The target is the uncharacterized peptidase YgaJ from Bacillus subtilis.

Target sequence: MKQIIAMGGGGFSMEPDNLSLDQYILNQSKREQPRICFLPTASGDSQNYIQRFYHAFQTLDCVPSHLSLFKPPSSDLVSFVMEMDVIYVGGGNTRNLLVLWKEWGLDHILREAWKNGVVVAGISAGAICWFEEGVTDSAGPLTSLKSLGFLQGSFCPHYDGEKDRRPAYHQLISNKFLCSGYAADDGAALHFINDQLFQTVSSRSGAKAYRVMMAEHEIAEIPLPVKYLG

Starting minibinder sequence: MRRDRIIKAEDLTIPQLRALIAAVERLVREKGDGGDLQELLTILQAYLPIAEAEDRRRRGLPPQ

Predicted structure:
Amino acid sequence: MKQIIAMGGGGFSMEPDNLSLDQYILNQSKREQPRICFLPTASGDSQNYIQRFYHAFQTLDCVPSHLSLFKPPSSDLVSFVMEMDVIYVGGGNTRNLLVLWKEWGLDHILREAWKNGVVVAGISAGAICWFEEGVTDSAGPLTSLKSLGFLQGSFCPHYDGEKDRRPAYHQLISNKFLCSGYAADDGAALHFINDQLFQTVSSRSGAKAYRVMMAEHEIAEIPLPVKYLG
Amino acid sequence: MRRDRIIKAEDLTIPQLRALIAAVERLVREKGDGGDLQELLTILQAYLPIAEAEDRRRRGLPPQ
Repeated sequence: MKQIIAMGGGGFSMEPDNLSLDQYILNQSKREQPRICFLPTASGDSQNYIQRFYHAFQTLDCVPSHLSLFKPPSSDLVSFVMEMDVIYVGGGNTRNLLVLWKEWGLDHILREAWKNGVVVAGISAGAICWFEEGVTDSAGPLTSLKSLGFLQGSFCPHYDGEKDRRPAYHQLISNKFLCSGYAADDGAALHFINDQLFQTVSSRSGAKAYRVMMAEHEIAEIPLPVKYLG
Repeated sequence: MRRDRIIKAEDLTIPQLRALIAAVERLVREKGDGGDLQELLTILQAYLPIAEAEDRRRRGLPPQ
């Protein structure tokens, strides 16, 4: 069973007092104490970000770790990643994340892990990376970026949190710089099972997610059903 | 497509949403499109009961 959880925002890094999305991710493993590995690549292995990960996940019933490409934990990254139950990808610069992952072959390792039942998840850049394309400000202005393509379509995180995101996403799809896709507010997450949207969940009762698609020369933005985790 | 041709389904009244669903259903039948139009129909049909429940709540009616 292949699983991807894409967060528009929220989780430990944005809502340290509300770990419901983080717990939801852990619950998708069949193990009682999931081995979870944080990938801080997009932030350049920010020490503050890594410490916030441990601070949050050490309060949950799991075995937390992280993988630094600047100080790799093992010469055998395949074995290291394949031993994990959950991979959690942090936010930051999506372009830098993809370049480093490609250089280390981590993109291929993660695809094999996902195909073998490792739950892959992420926030912002760490959510965009799983789709074919996404909305990014990695080079300054909001624009499109090609990603790993584990999932079909595009992704726009922080949909309600950054005023220019929603109109930019519509414009990029309308101008055909992005394919049709999904958008998620801060606090909302899309859960894909075997390449299909299974469920949308949220840590906030008002957080929404949307299917945003071109059909018959029009853009349709349709709210998805959201299960509030509170 | 121009940006002012954006359909935000949450801005539609319940009658408008039903009319949109009916229009998309006709297009699916006429074009035989198993792609984007069928996906749009499926998503709108899943949204309709959520929109109806929200509308009833705003009007002070009991849940279904």

All structures and binding outcomes here are predictions from modeled binder–target complexes, not measurements.

## Candidate 1: Glu39Asp

Binder Glu39, in the second helix, forms a salt bridge with target Arg211 and rests against target Met213. The predicted effect of Glu39Asp on binding is neutral, and the starting design remains the baseline. The shorter aspartate loses the bridge and only grazes Met213. Elsewhere, binder Met1 and Asp4 gain contacts while binder Glu10 and Leu37 lose some packing, so the bridge may be either dispensable or compensated for.

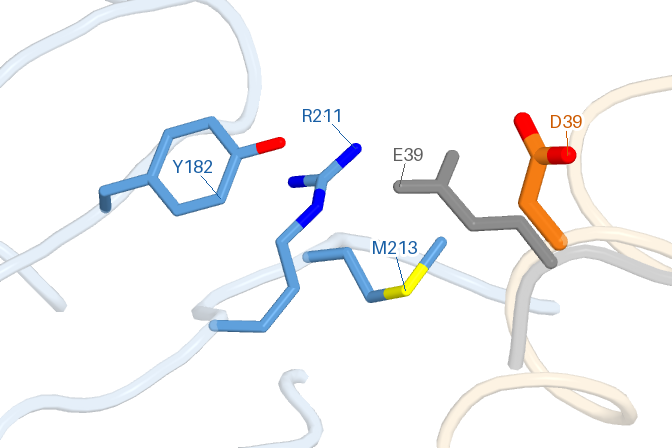
Glu39Asp, with the old side chain in gray, the new one in orange, and target Tyr182, Arg211 and Met213 in blue. The close-ups each come from a single predicted structure, whose polar contacts are dashed; the discussion ignores those that don't recur across predictions.

## Candidate 2: Met1Ser

Met1, in the binder's N-terminal loop, has no persistent contact with the target. If Met1Ser is introduced, the prediction is no change in binding, and the baseline stays. Serine is just as detached, which probably explains the result, although neighboring Arg2 gains a hydrogen bond to target Ser174.

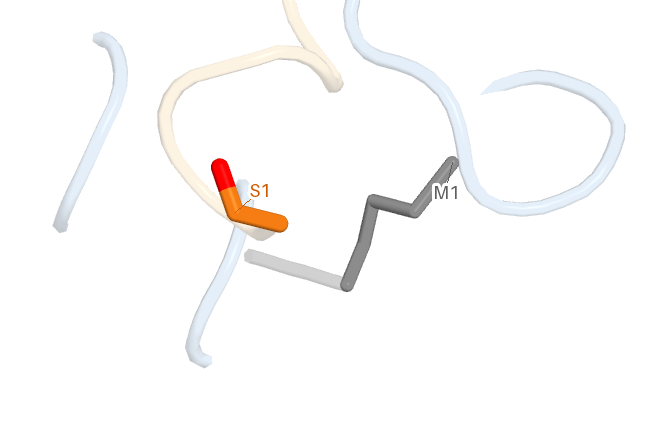
Met1Ser, with the old binder superimposed on the new pose and no target residue near enough to draw.

## Candidate 3: Arg2His + Glu10Tyr

Both changes lie in binder loops. Arg2 brushes target Ser174. Glu10 forms salt bridges with target Arg166 and Lys208, hydrogen-bonds to target Tyr210, and lies against that tyrosine and target Pro223, close to the like charge of target Glu221.

The pair is predicted to compromise affinity severely and is not kept. The binder cannot be placed on the target with confidence, so no new contacts can be described. Replacing a carboxylate with a bulky neutral ring beside two positive charges is a plausible cause, but Arg2His may also contribute.

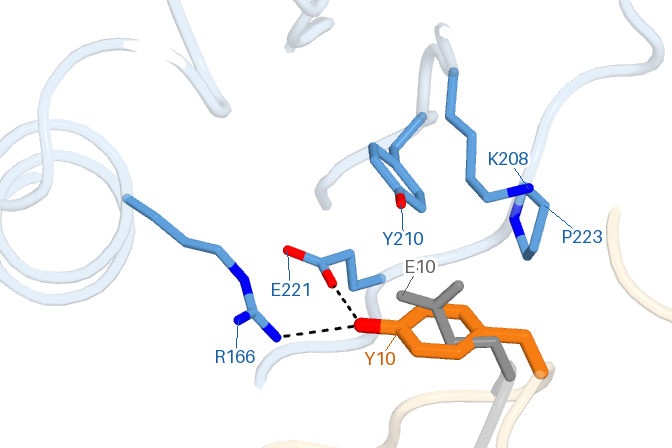
Glu10Tyr with target Arg166, Lys208, Tyr210, Glu221 and Pro223.

## Candidate 4: Asp36Ala + Ile43Leu

In the binder's second helix, Asp36 makes marginal contact with target Met213 and Met214, while Ile43 sits against target Arg211 and Ile222. Asp36Ala + Ile43Leu is a predicted winner for binding and becomes the baseline.

Both new residues keep the same partners, and binder Ala9 loses its packing against Ile222, so the contacts do not explain the gain. Alanine and leucine generally favor helices more than the residues they replace, and leucine may fit this surface better. Neither change can be credited alone.

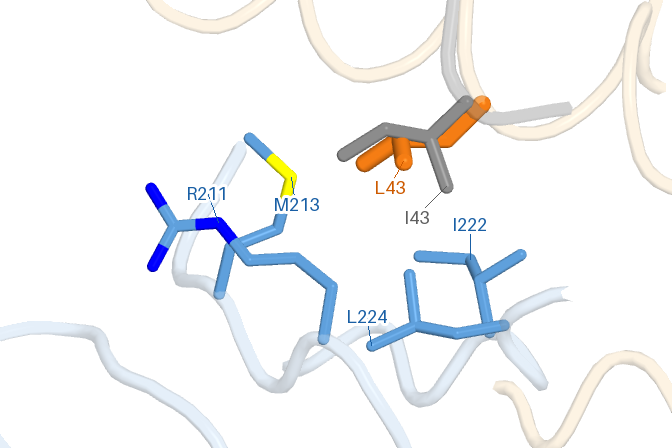
Ile43Leu with target Arg211, Met213, Ile222 and Leu224.

## Candidate 5: Met1Ser

In the new baseline, the binder's terminal Met1 still has no lasting target contact. Following Met1Ser, the modeled complex shows essentially unchanged binding, and methionine is retained. Serine skims target His217. Binder Asp4 gains packing against target Ser174, Met214 and His217, while binder Ile6 loses its packing against target Ile219. In both backgrounds, the choice between methionine and serine appears to matter little.

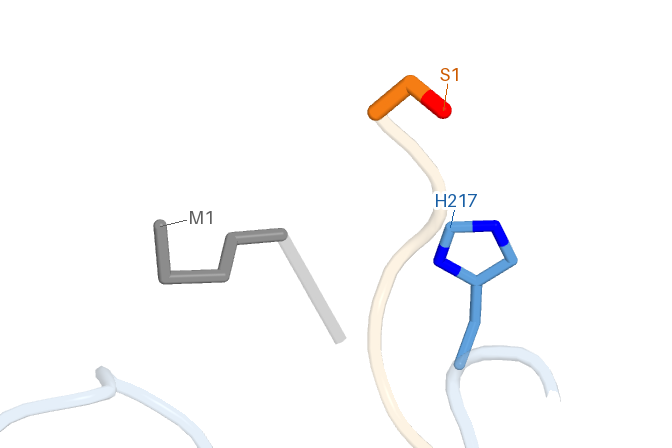
Met1Ser near target His217, with the old binder superimposed on the new pose.

## Candidate 6: Ile7Leu

Ile7, in the binder's strand, makes backbone hydrogen bonds with target Ile219 and Glu221 and leans on target Glu218. Variant Ile7Leu is predicted to be affinity-preserving and is not carried forward. Leucine gives up the Glu218 packing but keeps the backbone bonds, and binder Arg2 and Arg3 pick up contacts around target Gln171, Ser174 and Asn175. The swap is probably tolerated because strand pairing uses main-chain atoms that both residues supply.

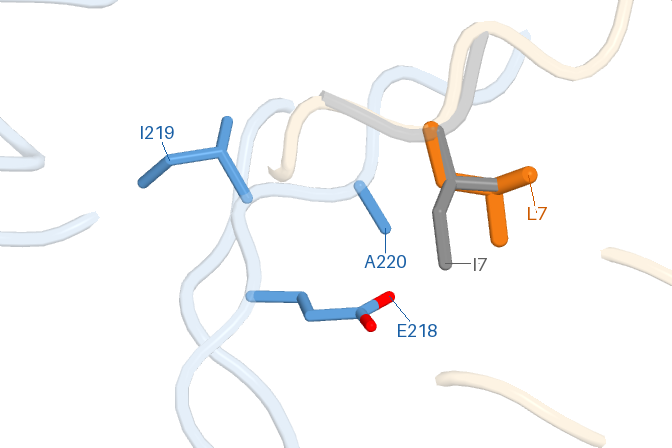
Ile7Leu with target Glu218, Ile219 and Ala220.

## Candidate 7: Arg3Asn

Arg3, in the binder's N-terminal loop, only just reaches target Ser174. The computed effect of Arg3Asn on binding is neutral, leaving the baseline in place. Asparagine finds no stable partner. Binder Asp4 settles against target Met214 and His217, and binder Arg5 loses packing against target Glu218. The arginine at position 3 seems to contribute little.

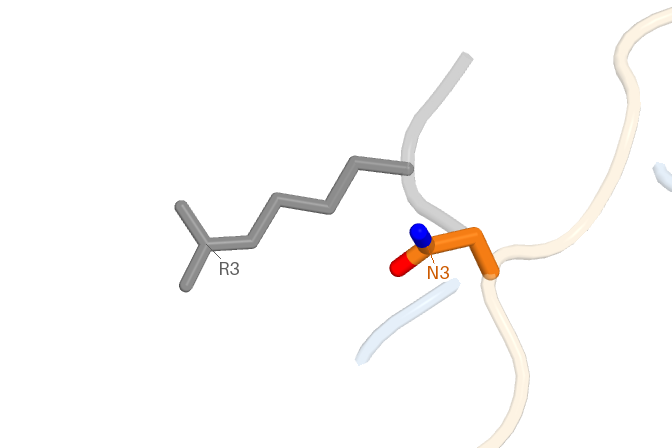
Arg3Asn, with the old binder overlaid on the new pose and no target residue within drawing range.

## Candidate 8: Ile6Phe + Tyr47Leu

Ile6, in the binder's strand, nestles against target His170 and Ile219. Tyr47, in its second helix, covers target Ile222 and Pro223. If Ile6Phe + Tyr47Leu is introduced, the predicted verdict is a large impairment of binding, and the pair is dropped.

No reliable arrangement of the complex emerges. Phenylalanine may crowd the space beside the paired strands, or leucine may fail to cover the surface that the tyrosine ring spans. This candidate cannot distinguish the two explanations.

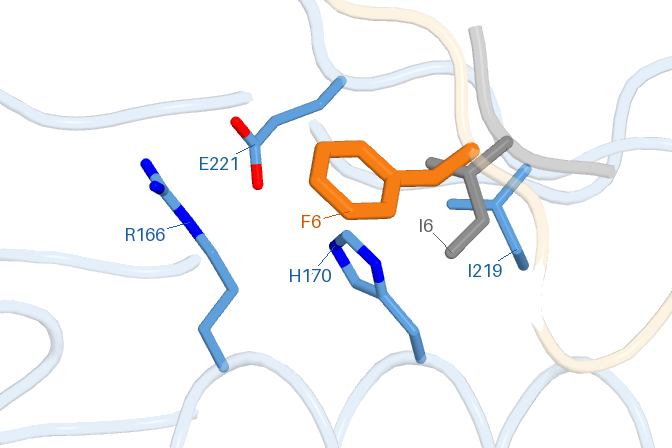
Ile6Phe with target Arg166, His170, Ile219 and Glu221.

## Candidate 9: Leu27Asn + Ile50Phe

Leu27, in the binder's first helix, lightly contacts target Glu216, and Ile50, in the second, rests on target Pro225. Leu27Asn + Ile50Phe is predicted to spare affinity, and the baseline is unchanged. Asparagine keeps the faint Glu216 contact, whereas phenylalanine has no consistent hold on the target. Binder Ala9 regains packing against target Ile222, and binder Arg3 gains a backbone hydrogen bond to target Ser174 while approaching the like charge of target Lys176. The Pro225 contact may be peripheral, although offsetting effects are possible.

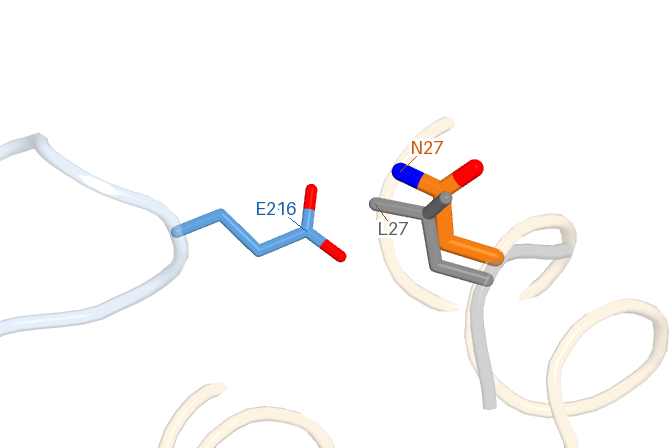
Leu27Asn with target Glu216.

## Candidate 10: Lys8Gln

Lys8, in the binder's strand, lies against target Glu221, with its positive charge close to target Arg166. Lys8Gln rates as neutral for predicted binding and is not adopted. Glutamine removes the like-charge pairing, keeps the Glu221 packing, and adds a hydrogen bond to Glu221 and contact with target His170. Binder Asp4 also gains contacts. These additions bring no clear benefit, perhaps because lysine's repulsion from Arg166 is already balanced by attraction to Glu221.

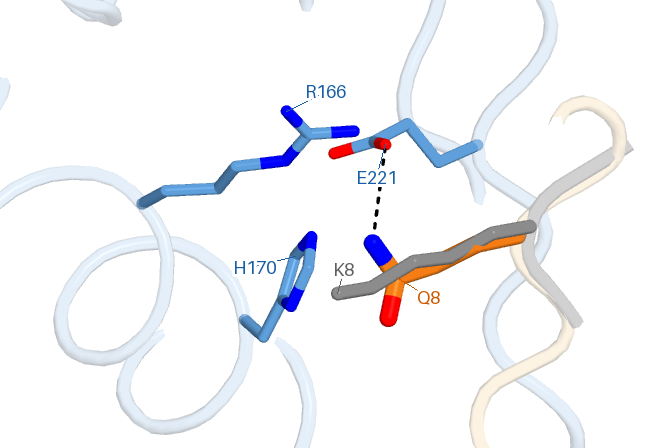
Lys8Gln with target Arg166, His170 and Glu221.

## Candidate 11: Arg5His

Arg5, in the binder's strand, lies along target Glu218, forms a salt bridge with it, and pairs with the backbone of target Ile219. Following Arg5His, the complex shows about the same predicted binding, so arginine stays. Histidine preserves the packing and the backbone hydrogen bond but loses the bridge, which suggests that the charge at this position is not essential.

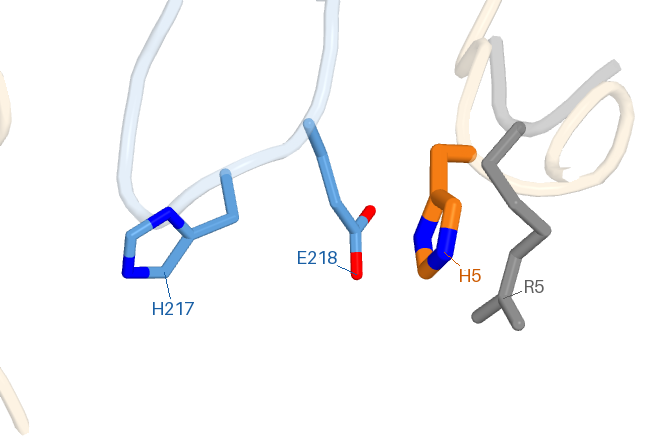
Arg5His with target His217 and Glu218.

## Candidate 12: Glu10Ser + Leu37Lys

Binder loop residue Glu10 bridges to target Arg166 and Lys208 and also engages target Tyr210 and Pro223. Leu37, in the binder's second helix, sits against target Glu216. Variant Glu10Ser + Leu37Lys is computed to be affinity-lowering and is set aside.

Serine loses the salt bridges and the Tyr210 hydrogen bond, leaving only glancing contacts with target Arg166, Glu221 and Pro223. Lys37 forms a salt bridge with Glu216, but binder Lys31 loses its own, so one charge pair replaces another. Binder Arg2 and Asp4 gain some packing. Loss of the Glu10 network is a likely cause and would also fit candidate 3, although neither candidate isolates it.

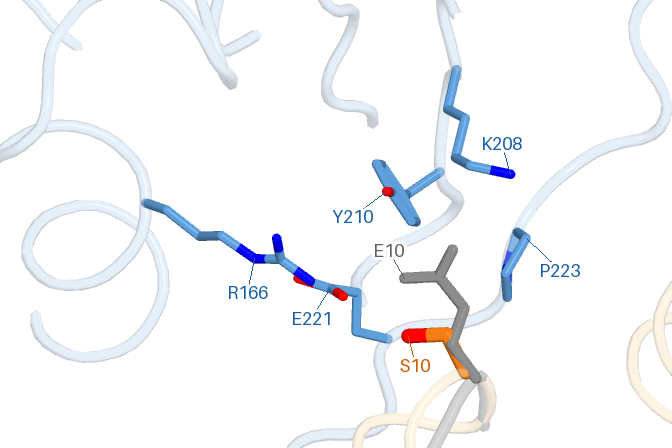
Glu10Ser with target Arg166, Lys208, Tyr210, Glu221 and Pro223.

## Candidate 13: Ala23Arg

Ala23, in the binder's first helix, makes no sustained contact with the target. The predicted effect of Ala23Arg on binding is slightly favorable, and the change joins the baseline. The long, positive side chain reaches target Glu218 and forms a salt bridge. This new link from the first helix probably accounts for the gain, which may be small because Glu218 already pairs with binder Arg5.

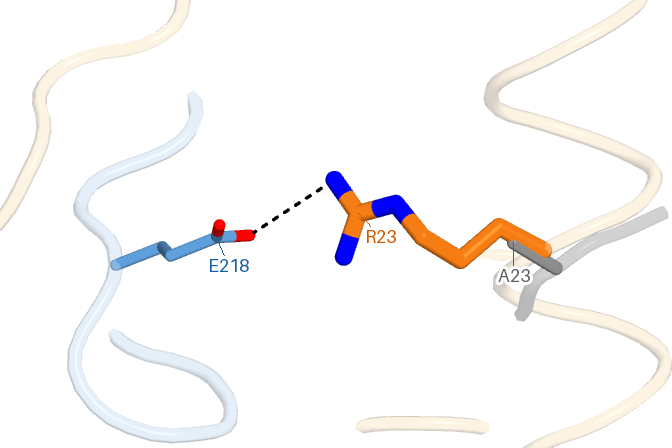
Ala23Arg with target Glu218.

## Candidate 14: Leu20Tyr

Leu20, also in the binder's first helix, has no regular partner on the target. Leu20Tyr is predicted to improve binding and is carried forward. Tyrosine reaches target Glu218 and Ala220, though only lightly. The larger ring may fill space between the helix and the target strand or help steady the binder's fold, but such faint contacts do not fully explain the result.

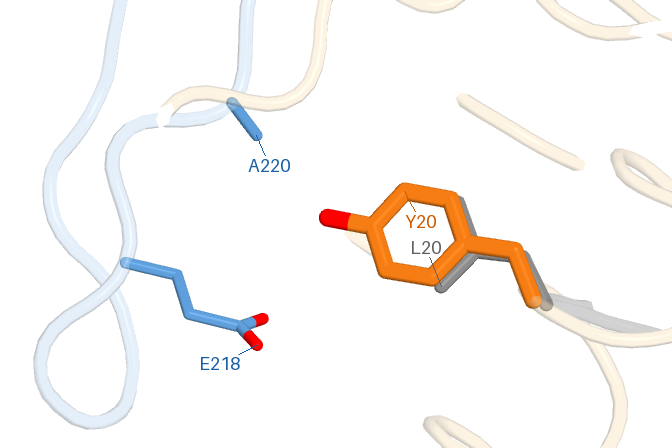
Leu20Tyr with target Glu218 and Ala220.

## Final design

The best design in the series carries Leu20Tyr + Ala23Arg + Asp36Ala + Ile43Leu. Its predicted binding is far better than that of the start, and its interface is modeled with confidence.

Final sequence: MRRDRIIKAEDLTIPQLRAYIARVERLVREKGDGGALQELLTLLQAYLPIAEAEDRRRRGLPPQ

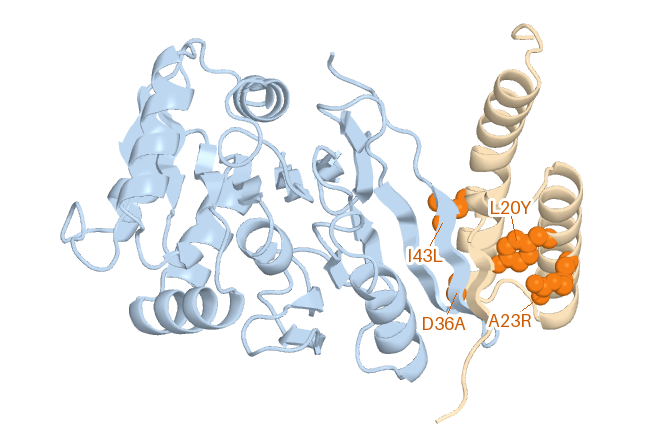
The whole final complex, with the target in pale blue, the binder in pale orange, and side chains that differ from the start as orange spheres.

## What the predictions favor

The predictions favor a binder that pairs with the target strand at Ile219 and Glu221, using the backbone of binder residues 5, 7 and 9. Some side chains along this stretch have latitude: histidine at 5, leucine at 7 and glutamine at 8 are each tolerated. Binder Ile6, against target His170 and Ile219, is best kept as a compact hydrophobic residue. Position 10 appears to need a carboxylate that can reach target Arg166, Lys208 and Tyr210.

The binder's second helix supplies a nonpolar face. Leu40, Leu43, Leu44 and Tyr47 gather around target Ile222 and extend to target Arg211, Met213, Ala220 and Pro223, and alanine at binder position 36 is favored together with leucine at 43. On the first helix, tyrosine is preferred at 20, and arginine at 23 gives a slight predicted gain opposite target Glu218. Binder Lys31 and Glu39 complement target Glu216 and Arg211, respectively, although the bridge from position 39 can be lost at no clear predicted cost.

The combinations to avoid are those that remove the Glu10 carboxylate, or that enlarge Ile6 while removing the Tyr47 ring, with the caveat that this evidence comes from paired changes. The single changes at binder positions 1 and 3 bring no predicted benefit, and extra contacts from that terminal loop are a poor guide to predicted affinity.